The target is a bacterial transposase.

Target sequence: MINGHAPKRFYLYAKPVDFRKGHQGLSVIVQEITKIDLFSGAAFIFRPKNAHAVKILTWDSSGLVLVHKKIEDRSFRWPPINDGVMSLSPVQFSALVEGIDWRKVHTARRTRKPKIIA

Starting binder sequence: MSRSATVTADGKTFRAVREEKGNELEITLPNGWIIEFLVSDPSDPRAIRNARRYLRAAGASDADIDELLDAVLN

All structures here are predicted, and every effect on binding is computed from them rather than measured.

## Candidate 1: position 38

Which direction does binding move with tyrosine in place of the binder's Leu38?

Prediction: Downward, relative to the parent (the best design so far). Leu38 sits on a binder strand, against the target's His23. With tyrosine, the complex cannot be modelled reliably, perhaps because the ring is too bulky here.

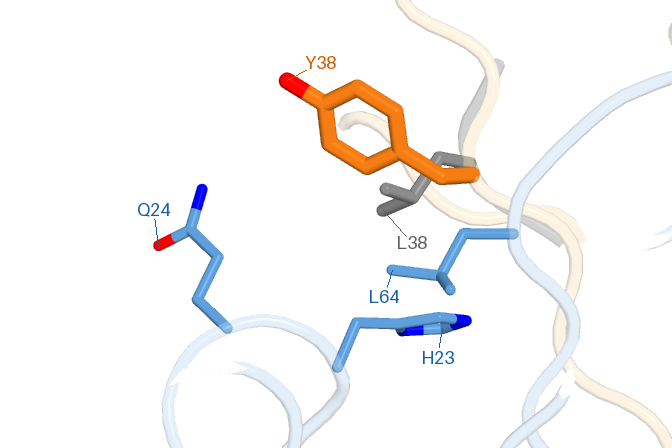
Tyrosine (orange) in place of Leu38 (gray), with target residues His23, Gln24 and Leu64 in blue. Here and below, any dashes link polar atoms that lie close in one sampled model; the description keeps to bonds found in a majority of the models.

## Candidate 2: position 29

Good or bad for binding: isoleucine in place of Leu29?

Prediction: Neither. Both isomers rest against the target's Asn3, so the branch position seems unimportant. Binder Arg46 and Ala57 gain contacts with target Ser62 and Asn3, respectively, to no clear benefit. The parent stays.

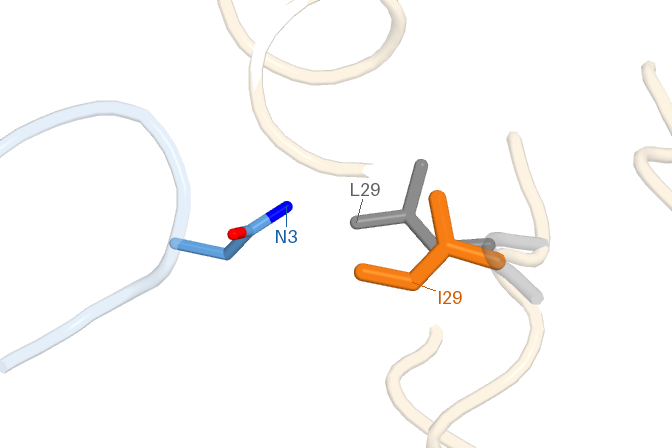
Isoleucine in place of Leu29, with target Asn3.

## Candidate 3: position 34

What is the verdict on tyrosine in place of Ile34?

Prediction: Detrimental. Ile34 lies against the target's His68, and their backbones hydrogen-bond as paired strands do. Tyrosine leaves the binder's placement uncertain, suggesting that a large ring disturbs this pairing.

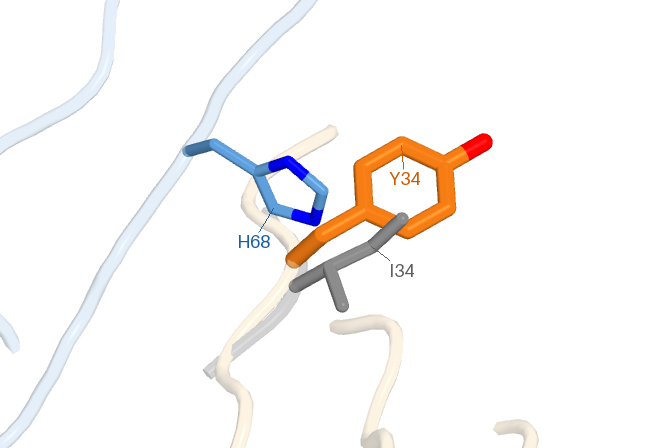
Tyrosine in place of Ile34, with target His68.

## Candidate 4: position 54

Does serine in place of Tyr54 favour binding or disfavour it?

Prediction: It disfavours binding. From the binder's helix, Tyr54 covers target Ile2 through His5 and Val65, and hydrogen-bonds to Asp60. Serine offers only a hydrogen bond to Asn3, probably lacking the size to span this patch. Binder Leu29 also loses target Asn3, and binder Arg53 loses its bond to the target's Gly4 backbone.

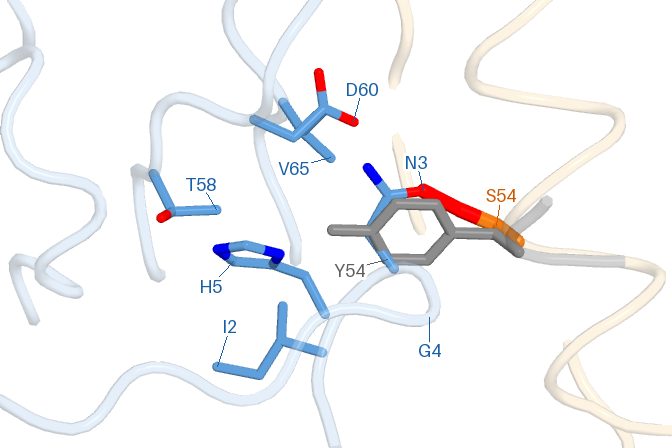
Serine in place of Tyr54, with target Ile2 through His5, Asp60 and Val65.

## Candidate 5: position 35

Would glutamine in place of Ile35 be preferred over the parent for engaging the target?

Prediction: No, the parent binds better. Ile35 makes a nonpolar contact with the target's Val67, whereas glutamine yields no dependable model of the complex. A polar amide is probably a poor partner for valine.

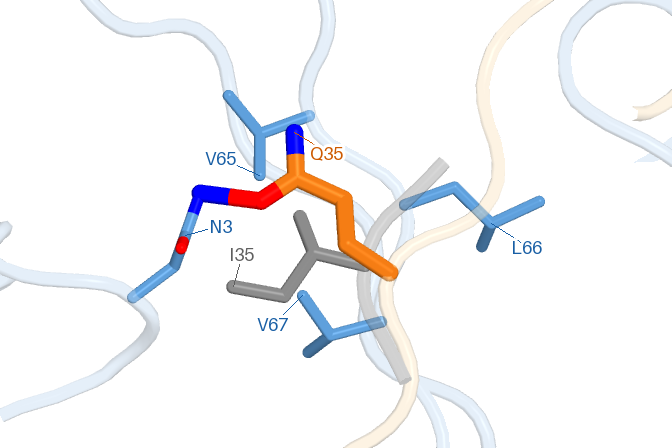
Glutamine in place of Ile35, with target Val65, Leu66 and Val67.

## Candidate 6: position 53

Weaker or stronger: the binder with phenylalanine in place of Arg53?

Prediction: Weaker. The helical Arg53 forms a salt bridge with target Asp60 and a hydrogen bond to the Gly4 backbone. Phenylalanine can make neither, which may be why no convincing binding arrangement emerges.

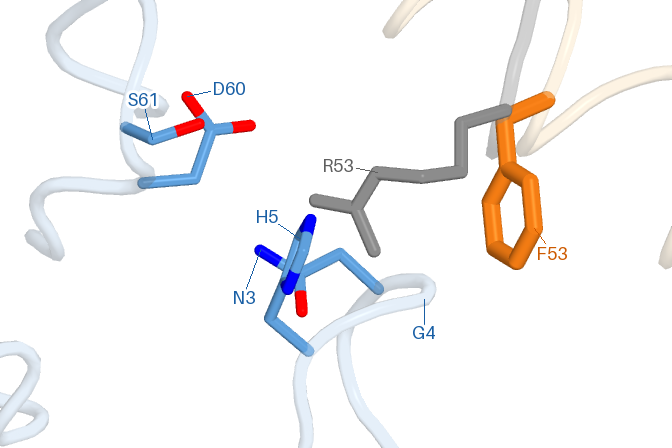
Phenylalanine in place of Arg53, with target Gly4, His5 and Asp60.

## Candidate 7: position 31

Which way does binding move with aspartate in place of Asn31?

Prediction: Upward. Asn31, in a binder loop, only grazes target Asn3 and Lys69. Asp31 hydrogen-bonds to Lys69 through its own backbone. A negative charge near lysine may also help, although no salt bridge appears. This candidate becomes the parent.

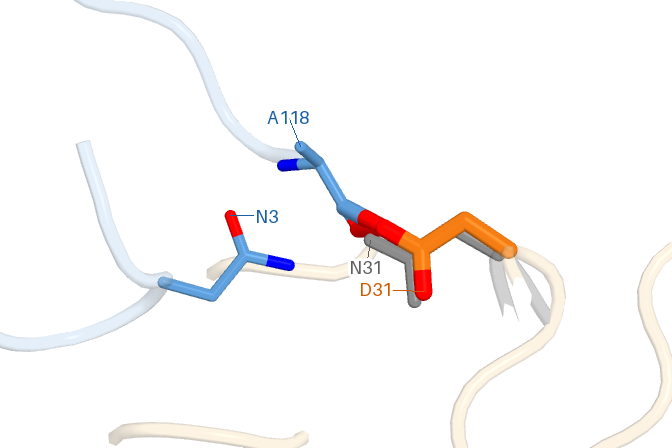
Aspartate in place of Asn31, with target Asn3 and Ala118.

## Candidate 8: position 54

Is threonine in place of Tyr54 good or bad for binding?

Prediction: Bad, by a wide margin. Threonine touches and hydrogen-bonds to target Asn3 but gives up tyrosine's contacts with Gly4, His5 and Asp60. Binder Asn50 picks up a bond to Asp60, while Arg53 loses its bond to target Gly4. As with serine, a small hydroxyl side chain seems unable to replace the ring.

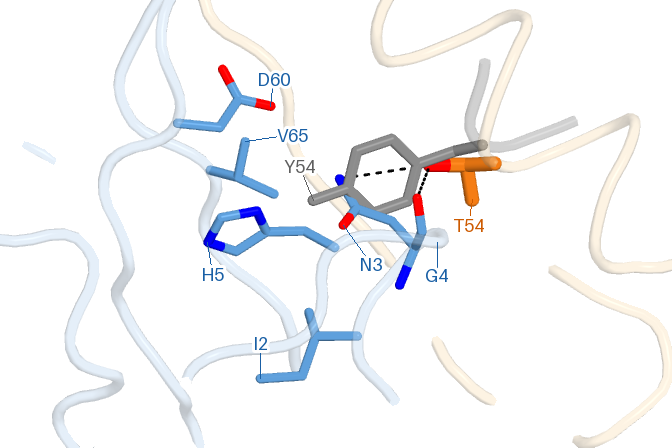
Threonine in place of Tyr54, with target Asn3, Gly4, His5 and Asp60.

## Candidate 9: position 34

What is the verdict on valine in place of Ile34?

Prediction: Neutral. Valine preserves both the backbone pairing and the contact with target His68. Both residues are beta-branched and well suited to strands, so the extra carbon looks dispensable. Ile34 stays.

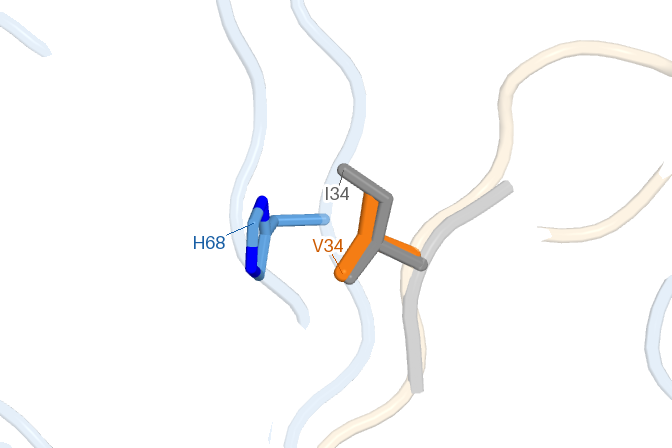
Valine in place of Ile34, with target His68.

## Candidate 10: position 33

Does arginine in place of Trp33 favour binding or disfavour it?

Prediction: It strongly disfavours binding. Trp33 spreads across target Ile2, Val54, Ile56, Val67, His68, Lys69 and Val97, a largely hydrophobic surface. With arginine, the binder finds no reliable placement. A charged, flexible chain is presumably a poor substitute for the broad indole ring.

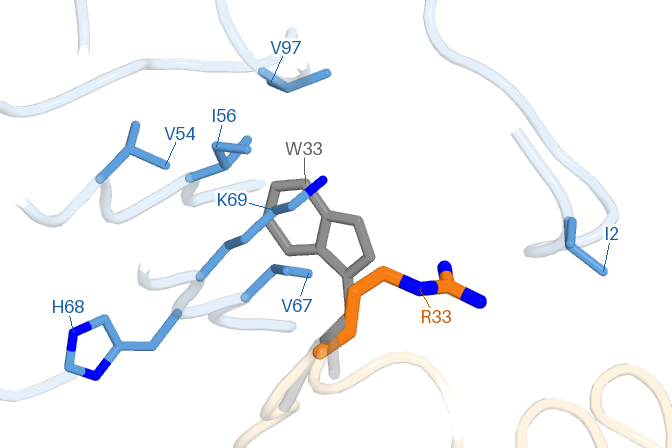
Arginine in place of Trp33, with target Val54, Ile56, Val67 and Val97.

## Candidate 11: position 57

Would glutamate in place of Ala57 engage the target better than the parent does?

Prediction: No; neither binds better. Both residues touch target Asn3, and the carboxylate gains no polar partner. Binder Arg53 loses its bond to target Gly4 without evident cost. Ala57 stays.

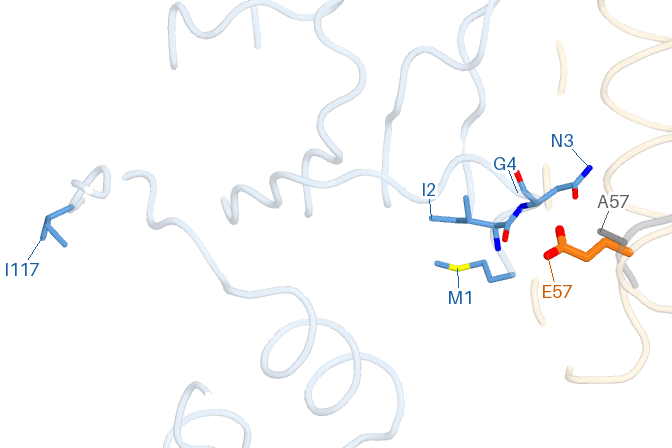
Glutamate in place of Ala57, with target Ile2, Asn3 and Gly4.

## Candidate 12: position 34

Weaker or stronger: tyrosine in place of Ile34, now alongside Asp31?

Prediction: Much weaker. Where isoleucine pairs with target His68, tyrosine again leaves the complex uncertain. Since valine is tolerated, the position appears to prefer compact, branched side chains.

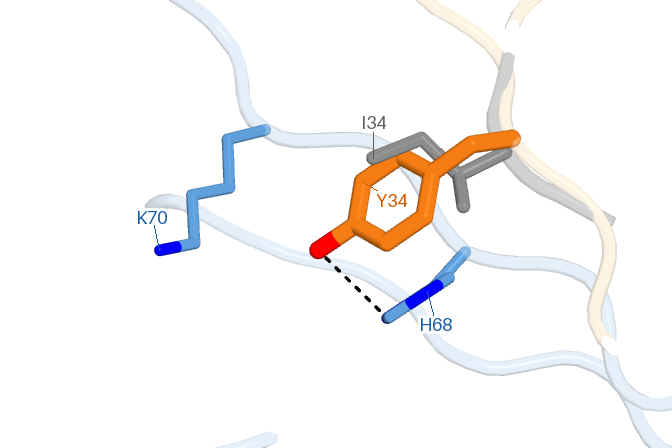
Tyrosine in place of Ile34, with target His68 and Lys70.

## Candidate 13: position 50

Which direction does binding take with serine in place of Asn50?

Prediction: Upward. In this parent, the helical Asn50 merely brushes the target loop from Asp60 to Gly63. Serine hydrogen-bonds to Asp60, plausibly because its short side chain positions a hydroxyl well. Binder Arg46 gains contact with target Ser62, while binder Glu24 loses its bond to target His23. Ser50 is carried forward.

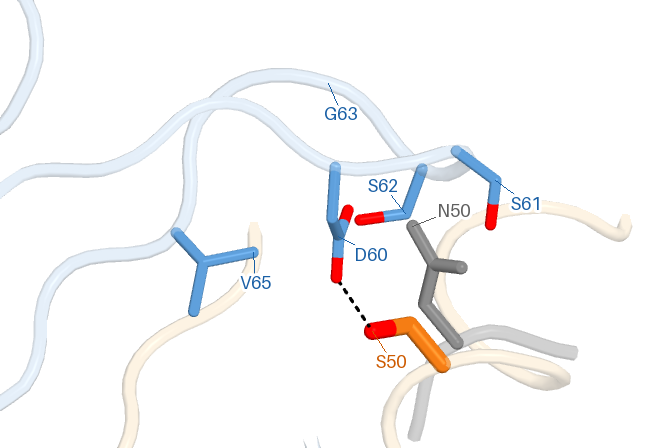
Serine in place of Asn50, with target Asp60 through Gly63.

## Candidate 14: position 33

Good or bad for binding: leucine in place of Trp33?

Prediction: Very bad. Of tryptophan's target partners, leucine retains only Val67 and Lys69. Binder Asp31 and Ala57 also lose their contacts, and gains by Glu24 and Tyr54 do not compensate. Hydrophobicity alone seems insufficient without the ring's breadth.

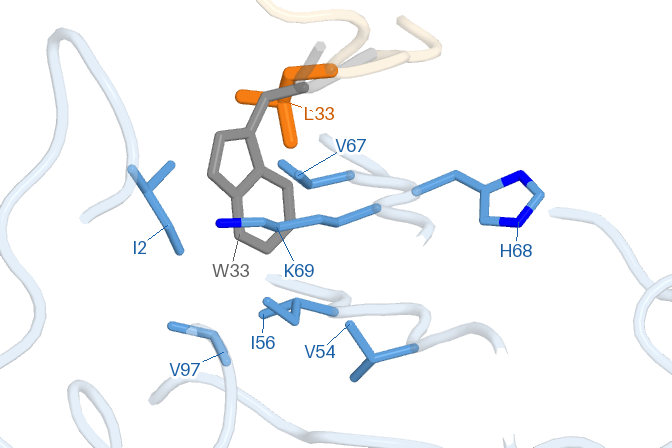
Leucine in place of Trp33, with target Val54, Ile56, Val67, Lys69 and Val97.

## Candidate 15: position 50

What is the verdict on threonine in place of Ser50?

Prediction: Detrimental. Threonine still touches target Asp60 but hydrogen-bonds to Ser62 instead. Its added methyl may turn the hydroxyl away from the more useful partner.

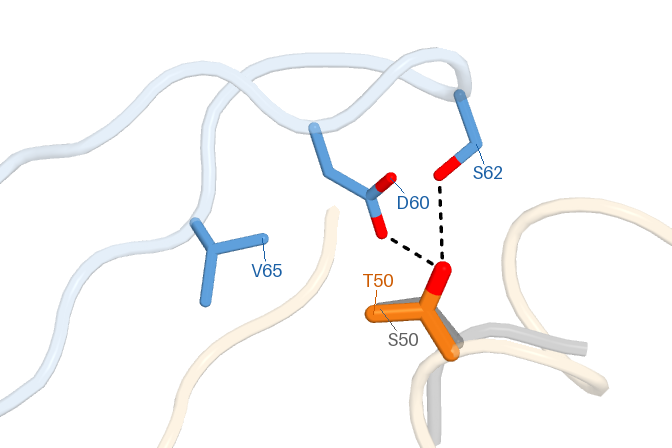
Threonine in place of Ser50, with target Asp60, Ser62 and Val65.

## Candidate 16: position 38

Does glutamine in place of Leu38 favour binding or disfavour it?

Prediction: Neither, it seems. Glutamine lies against target His23 as leucine does. Given the tyrosine result, size may matter more than polarity here. Leu38 stays.

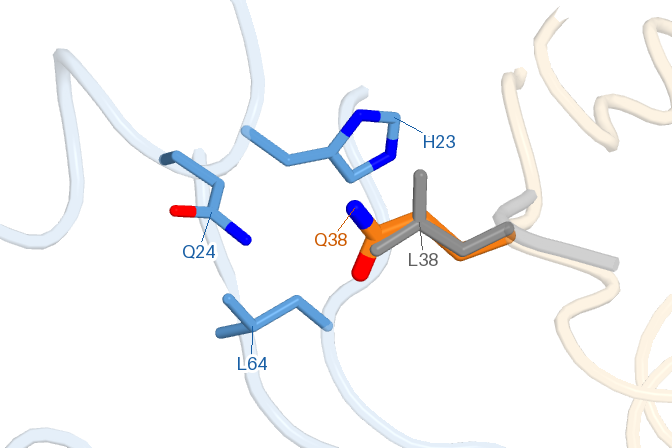
Glutamine in place of Leu38, with target His23, Gln24 and Leu64.

## Candidate 17: position 36

Would glutamine in place of Glu36 be preferred over the parent?

Prediction: No; they bind about equally. Glutamine keeps the backbone hydrogen bonds to target His23 and Leu66, but loses glutamate's packing against Leu66 and His68 and its bond to His68. Binder Tyr54 gains target Asn3, while Trp33 loses target Ile2. The backbone bonds may be this position's main contribution. Glu36 stays.

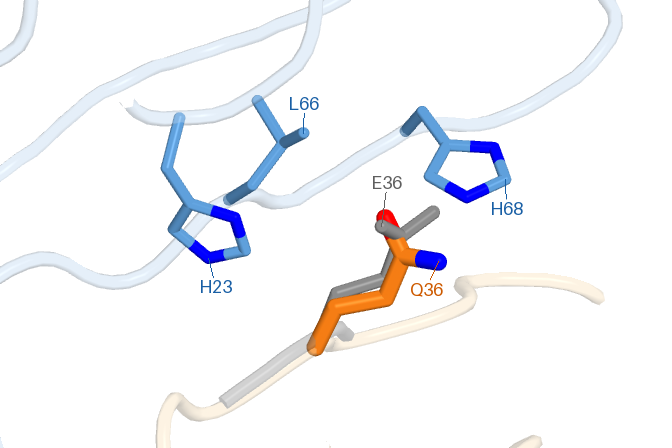
Glutamine in place of Glu36, with target His23, Leu66 and His68.

## Candidate 18: positions 36 and 47

Weaker or stronger: the binder with aspartate in place of Glu36 and leucine in place of Ala47?

Prediction: Stronger. Asp36 retains the hydrogen bonds to target His23, Leu66 and His68, with less packing. Leu47, like alanine, hardly reaches target Ser62. Binder Tyr54 gains target Val67, Arg46 shifts from target Ser62 to Ser61, and Arg53 loses its links to target Gly4 and Asp60. These contacts do not clearly explain the gain, and neither mutation can be credited alone. Both are carried forward.

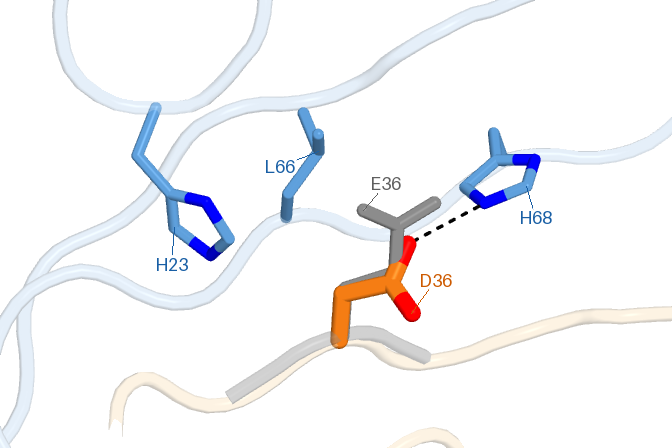
Aspartate in place of Glu36, with target His23, Leu66 and His68.

## Candidate 19: position 35

Which way does binding move with valine in place of Ile35?

Prediction: Nowhere; it stays flat. Valine maintains the nonpolar contact with target Val67, consistent with a preference for hydrophobic residues here. The salt bridge between binder Arg53 and target Asp60 returns without clear benefit. Ile35 stays.

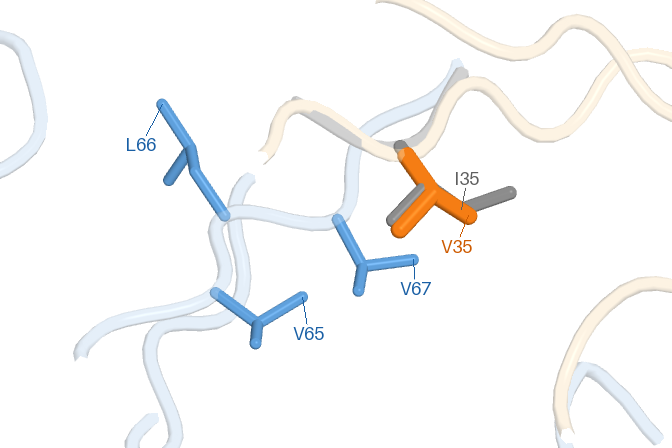
Valine in place of Ile35, with target Val65, Leu66 and Val67.

## What the target wants

The best design is candidate 18, carrying Asp31, Asp36, Leu47 and Ser50. It is predicted to bind far better than the starting binder, with a confidently modelled interface.

Final binder sequence: MSRSATVTADGKTFRAVREEKGNELEITLPDGWIIDFLVSDPSDPRLIRSARRYLRAAGASDADIDELLDAVLN

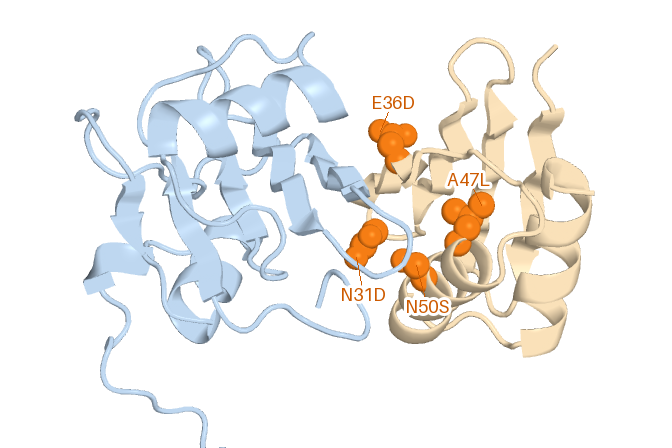
The final complex, with the target in pale blue, the binder in pale orange and side chains that differ from the start as orange spheres.

The predictions favour a binder strand whose backbone pairs with target His68 and Leu66, through positions 34 and 36. Along that strand, they favour tryptophan at 33 to cover the hydrophobic patch, isoleucine or valine at 34 and 35, and leucine or glutamine at 38 beside target His23. Phe37 rests against target Val65 but is untested. Position 36 accepts glutamate or glutamine, with aspartate favoured in combination with Leu47. In the preceding loop, aspartate is preferred at 31, near target Lys69.

On the helix, the predictions favour tyrosine at 54 to span the target's N-terminal residues and Val65, and serine at 50 to bond with target Asp60. Arginine is preferred to phenylalanine at 53, although its salt bridge seems optional: in the final design it engages target His5 instead.

The changes to avoid, by these predictions, are giving up the large rings at 33 and 54, introducing aromatic bulk at 34, 38 or 53, placing a polar side chain at 35, and adding a branch to the serine at 50.